Replacements in a minibinder against an NTF2 family protein

The site on this Corallococcus nuclear transport factor 2 (NTF2) family protein mixed nonpolar side chains with positively charged ones. The problem was to cover greasy surface without burying an unpartnered charge. All structures and binding outcomes here were computed, and none was measured.

Target: MDIVMASASQNSLARPTIRRYHWQHQRWKHPRGAGMSTLSAEGVTPSLAHQIQALTDRQALTELVGRLDLLLDEKRFDDLRSVYTEDVVADFPMSVGRVQGVDVLAGFARQRMTKFWRTQHSSTNILIELEGDRATVLANRFSIHVHQEGRPQSHLDAGIAHRFQAVRTPQGWRFSRIEAEVLWTSGEPGSH

Starting binder: NDDDEEDKKMMKLLTRKFKAIIRAQGEDEPSPEELNSFILFLQYMFSVEEEEILELVKEIFAE

Here is the predicted structure of the unmutated complex.
Amino acid sequence: MDIVMASASQNSLARPTIRRYHWQHQRWKHPRGAGMSTLSAEGVTPSLAHQIQALTDRQALTELVGRLDLLLDEKRFDDLRSVYTEDVVADFPMSVGRVQGVDVLAGFARQRMTKFWRTQHSSTNILIELEGDRATVLANRFSIHVHQEGRPQSHLDAGIAHRFQAVRTPQGWRFSRIEAEVLWTSGEPGSH
Amino acid sequence: NDDDEEDKKMMKLLTRKFKAIIRAQGEDEPSPEELNSFILFLQYMFSVEEEEILELVKEIFAE
């Protein structure tokens, strides 16, 4: 019985590019008290006007997350001031990537995002803890970055966990702080 | 090619910041968890291979 052994160079078989998870940050903490009860221990409910304001605020905050993602995909970096406060702080694990100021953050976004032909940022699993004129917003972002026109099979993907702090301003809700952790990346590094 | 050179300078700067944070904790080297988090961050920001990042980390920590 002749057995033909298939031979392949182990060096030509790339390891999957799925990155290791940082499991400590995958455990999202549920916001306490947000939307959990319409009644106090004394049986008092918020007025109808307060209830409508809360619903309107939650819708505005949800749209703010979507607007950020849209601005990045449309490469409208000068418009990031419509979603961020002037003194916004963006922070990454270990603070090695801490950025302060909307113009600085827009500059980083411009430099990074113009390397891709197209991107798609999608945020889901949005949870909001609303506290008057302030809110905490959690979101999971799934993003796809296509390097070159006509080659959609060549892309880099990422999963990102976001924690936003938001404040109500005279011009509407704005994010004042963004904490982001990259949970994984997959796909091809860019070619230049 | 100026974008590549700017990216390399920024990656070196960030890697030196990472080293400084690790050394301020009294450690000579990052933990596996700290290294993994830093690798993911640089991959996301600069779209580079893990091996390039590991070579850079090795170079900077040896300074």

The 63-residue binder had three helices. Its first lay against target M94 and V96, while its second reached the strands bearing target A158, I160 and V182. Each mutant was made from, and compared with, the best design so far, called the working design.

Mutant 1. E6K and N36Q left predicted affinity essentially unchanged. In helix 1, lysine rested against target Q111, which glutamate had only grazed. Position 36 in helix 2 found no stable partner with either amide. The pose shifted, binder F41 left target G97, and the starting binder remained the working design.

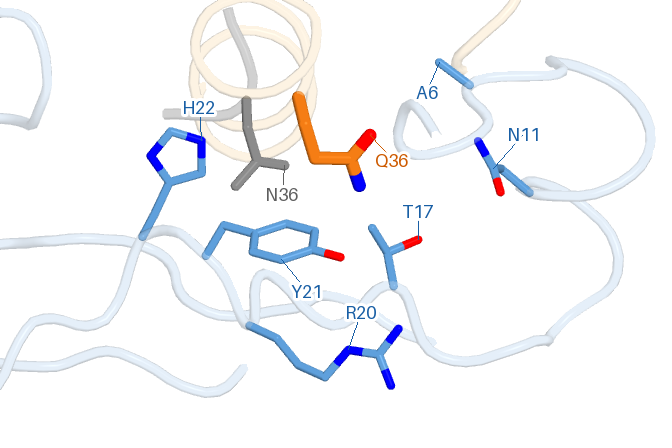
N36Q near target T17, R20 and Y21, with the old side chain gray, the new one orange and target residues blue. Dashes in these pictures mark polar contacts in a single prediction; the text follows the consensus of the predictions, so the two can differ.

Mutant 2. With L40I and S47W, predicted affinity decreased sharply. Binder L40 in helix 2 had packed against target R19, V182, W184 and T185, and the backbone of loop residue S47 had hydrogen-bonded to target G190. No reliable pose emerged, so isoleucine's branching and tryptophan's bulk both remained suspects. Neither was kept.

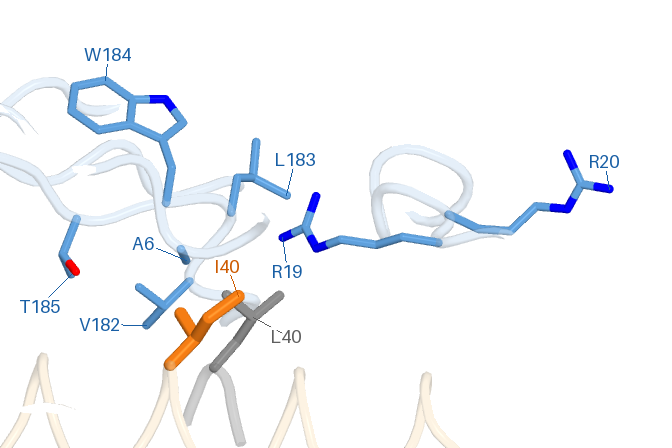
L40I beside target R19, V182, W184 and T185.

Mutant 3. Y44Q with E50I gave a far poorer predicted binder and was discarded. Binder Y44 in helix 2 had lain against target R112, A158, I160 and V182, while E50 in helix 3 had formed a salt bridge with target R19. The mutant could not be placed confidently, but losing either the ring or the charge was a plausible cause.

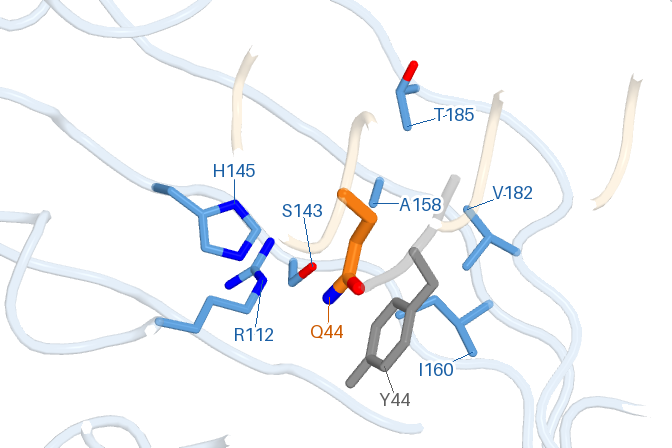
Y44Q among target R112, A158, I160 and V182.

Mutant 4. M10Q and S47A outperformed the working design in silico and were carried forward. In helix 1, methionine had only brushed target F108, whereas glutamine's amide hydrogen-bonded to target Q111. In the shifted pose, alanine preserved the backbone bond to target G190 and packed against target F116. Either gain could have helped.

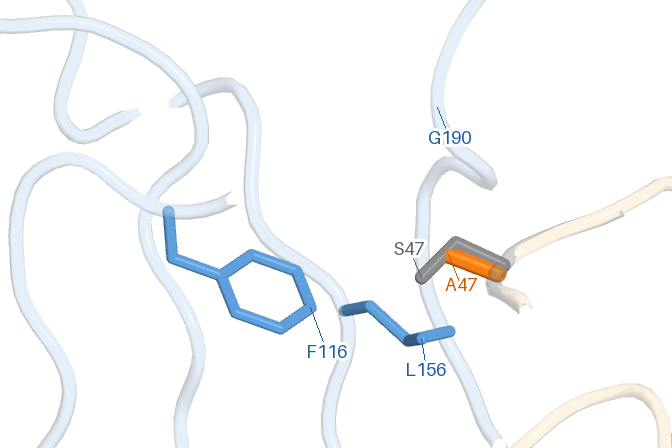
S47A near target F116, L156 and G190, with the old binder laid onto the new pose.

Mutant 5. Predicted affinity increased with I22V and Q43I, and this became the working design. Position 22 in helix 1 skimmed target M94 before and after. In helix 2, position 43 traded a hydrogen bond to target T185 for packing against T185 and L156 as the pose moved. Nonpolar cover probably suited that patch, although its effect was not isolated.

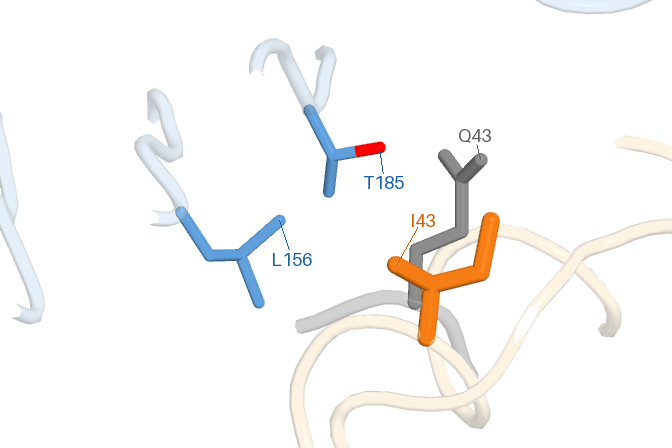
Q43I beside target L156 and T185.

Mutant 6. F18E and L40G underperformed severely in silico and were dropped. Binder F18 in helix 1 had covered target M94 and V96, and L40 had covered target V182, W184 and T185. No dependable pose was found. Glutamate presumably brought charge to a greasy surface, while glycine removed a side chain and could have loosened helix 2.

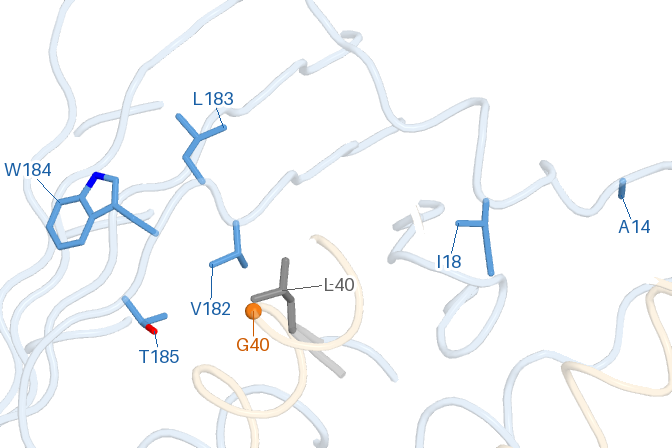
L40G near target V182, W184 and T185.

Mutant 7. For I43S with E49S, predicted affinity was lower, so the working design stood. Serine 43 scarcely reached target L156 and T185, whereas loop position 49 still met target P189. In the altered pose, binder E50 gained a hydrogen bond to target T185, but binder L14 left target V96. Losing isoleucine's packing seemed the likelier cause.

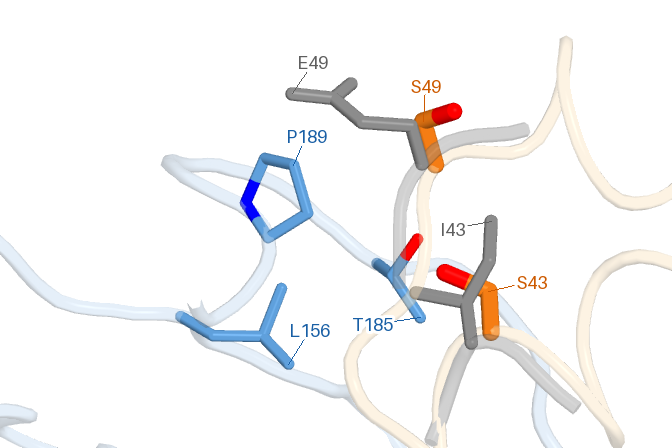
I43S and E49S with target L156, T185 and P189.

Mutant 8. D4P with E49S made a better predicted binder, which became the working design. Position 4, early in helix 1, had no lasting target contact before or after, and position 49 stayed against target P189. Elsewhere, binder E27 gained packing and a salt bridge with target R15, and binder E29 met target L13. The replaced residues' own contacts did not explain the improvement, but the tolerance of E49S pointed further to I43S in mutant 7.

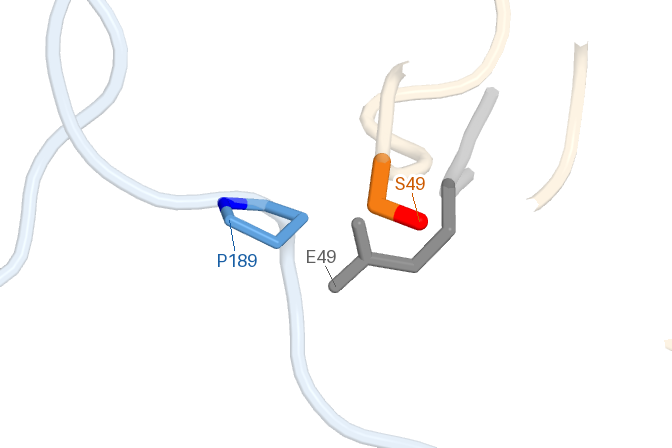
E49S beside target P189.

Mutant 9. F18W and F41H decreased predicted affinity and were not kept. Tryptophan still covered target M94 and V96. In helix 2, the more polar histidine retained phenylalanine's contact with target F92 but lost G97. The pose shifted and binder I21 left target M94, perhaps because one or both rings fitted less well.

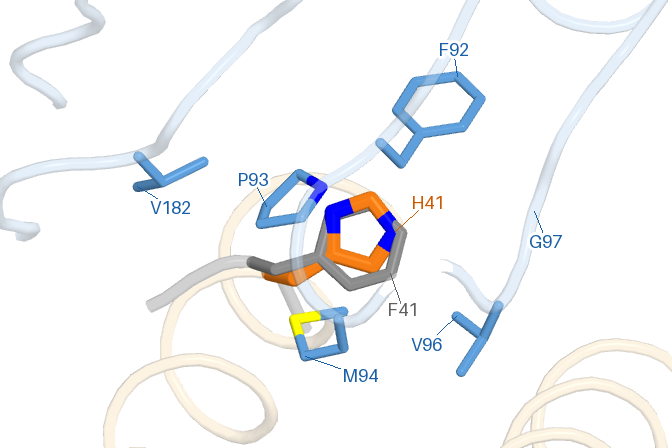
F41H near target F92, V96 and G97.

Mutant 10. Predicted affinity was much lower with F41S and F61L, and both were rejected. Serine only grazed target P93 and V182, giving up the packing on F92 and G97. In helix 3, leucine lost phenylalanine's hold on target L13. Shrinking these side chains probably exposed nonpolar surface, and the pose moved.

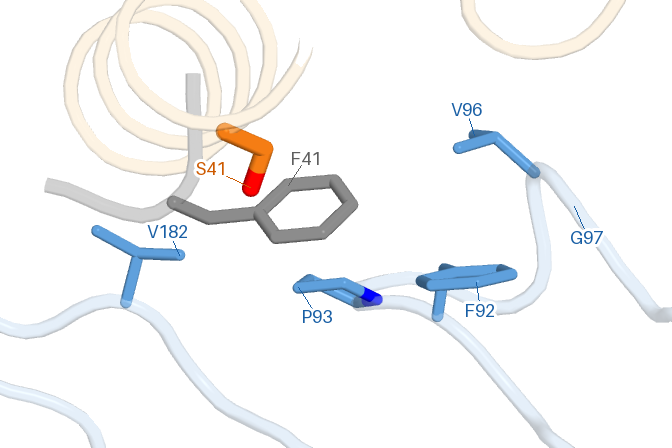
F41S near target F92, P93, G97 and V182.

Mutant 11. The F41I and A47L mutant was a much poorer predicted binder and was set aside. Isoleucine touched target F92 but not G97. Leucine packed on target K115 and F116 but lacked the backbone bond to G190. The shifted pose made some new contacts, yet binder Q10 lost target Q111. Shape apparently mattered as well as hydrophobicity.

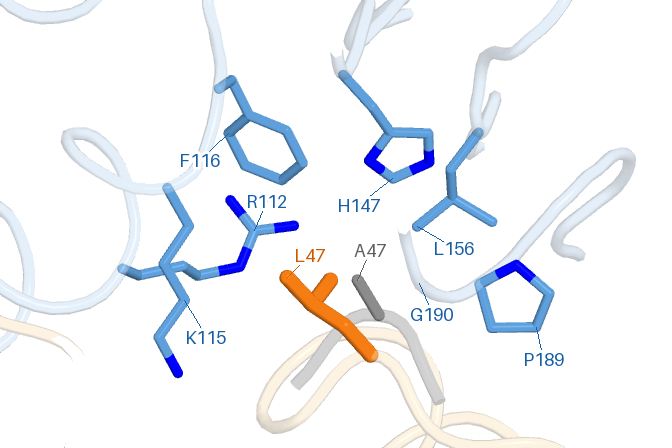
A47L near target K115, F116 and G190.

Mutant 12. L14D and Q25M, both in helix 1, greatly decreased predicted affinity, leaving the working design unchanged. Binder L14 had packed on target V96, while Q25 had only skirted target R15, R19 and M94. With no trustworthy pose, a carboxylate facing valine was the more plausible, but unproven, explanation.

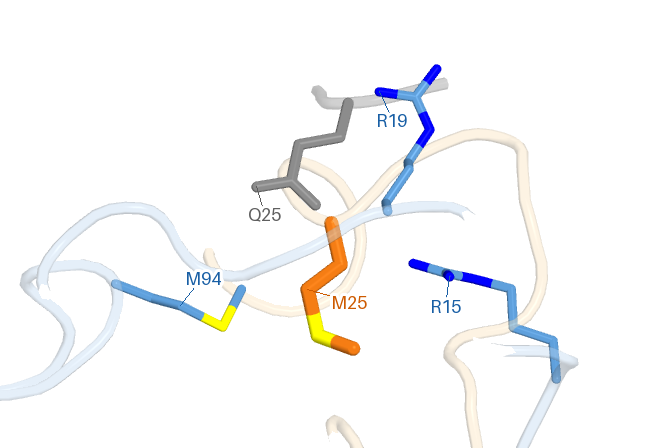
Q25M near target R15, R19 and M94, with the mutant laid onto the earlier design's pose.

Mutant 13. K17R with A47N underperformed in silico and was not adopted. In helix 1, lysine had packed on target V96 and hydrogen-bonded to the backbone of S95 and V96, but arginine merely brushed V96. Asparagine kept target F116 and bonded to H147, G190 and H192. Those bonds apparently did not offset the loss of lysine's grip and of the salt bridge from binder E27 to target R15.

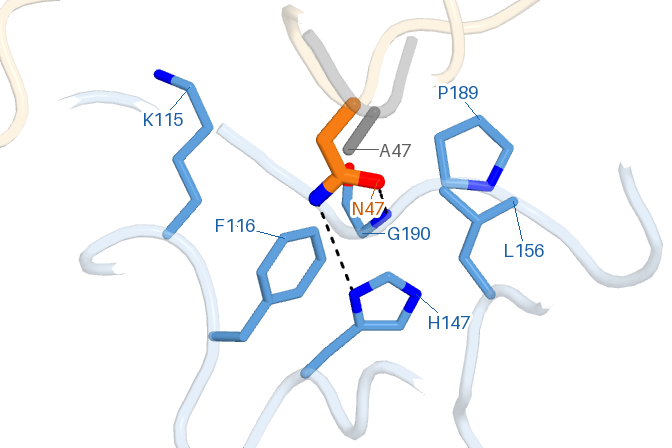
A47N among target F116, H147, P189 and G190.

Mutant 14. P30E and Y44S lowered predicted affinity steeply and were discarded. Glutamate lost the loop proline's packing on target L13 and its backbone bond to R15. Serine hydrogen-bonded to target R112 and touched V182, but lost tyrosine's packing on A158 and I160 and its bond to R141. As in mutant 3, the ring's reach seemed to be missed, though a second replacement again shared the blame.

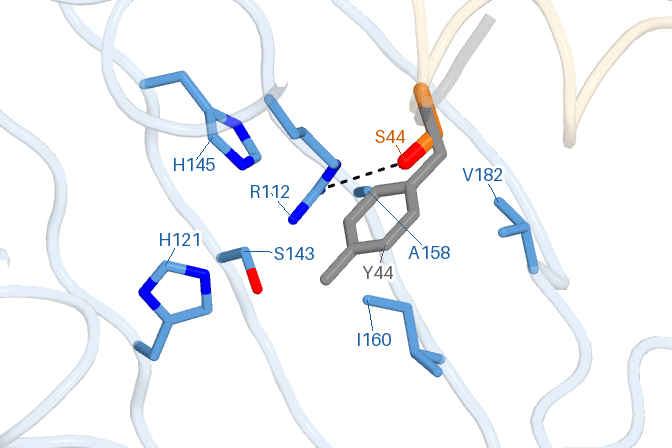
Y44S among target R112, A158, I160 and V182.

Mutant 15. K17I and F18E yielded a far poorer predicted binder, so the working design held. No convincing pose was obtained. Isoleucine could not supply lysine's side-chain bonds to the backbone of target S95 and V96, and glutamate again displaced the ring covering target M94 and V96. Either could have undone this contact.

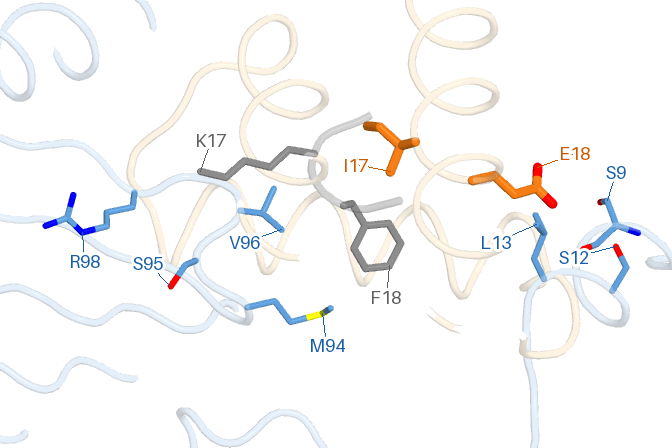
K17I and F18E near target M94, S95 and V96, with the mutant laid onto the earlier design's pose.

Mutant 16. With Q10Y and F46S, predicted affinity was lower, and neither was retained. Tyrosine packed on target F108 but gave up the hydrogen bond to Q111. Position 46, ending helix 2, hardly touched target K115 either way. The pose shifted and binder K17 and P30 lost contacts, which the new ring apparently could not repay.

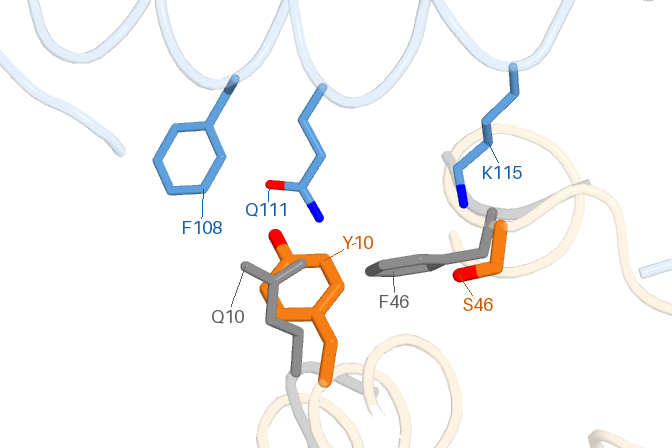
Q10Y and F46S with target F108, Q111 and K115.

Mutant 8 was best overall. It carried D4P, M10Q, I22V, Q43I, S47A and E49S, and was a far better predicted binder than the start, with a confidently modelled interface.

Final binder: NDDPEEDKKQMKLLTRKFKAIVRAQGEDEPSPEELNSFILFLIYMFAVSEEEILELVKEIFAE

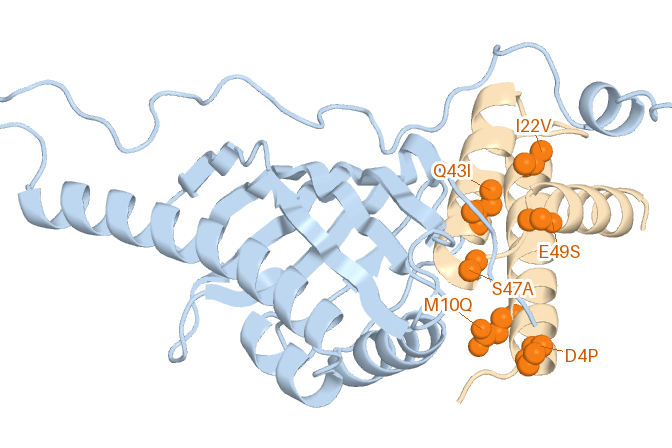
The final complex, with the target pale blue, the binder pale orange and side chains that differ from the start as orange spheres.

Although paired replacements left individual contributions uncertain, the predictions favored a nonpolar centre. In binder helix 2, that meant L40 against target V182 and W184, F41 against F92 and G97, I43 against L156, and Y44 reaching A158 and I160. Binder L14 and F18 covered the patch at target M94 and V96, while P30 and F61 met target L13.

Around that centre, the predictions favored matched polar groups: binder Q10 for target Q111, K17 for the backbone of target S95 and V96, and acidic residues facing target R15 and K115. A small alanine at binder position 47 fitted against target F116 while keeping the backbone bond to G190. They disfavored mutants with acids at binder positions 14 or 18, smaller or more polar side chains at 40, 41, 43 or 44, or bulk at 47.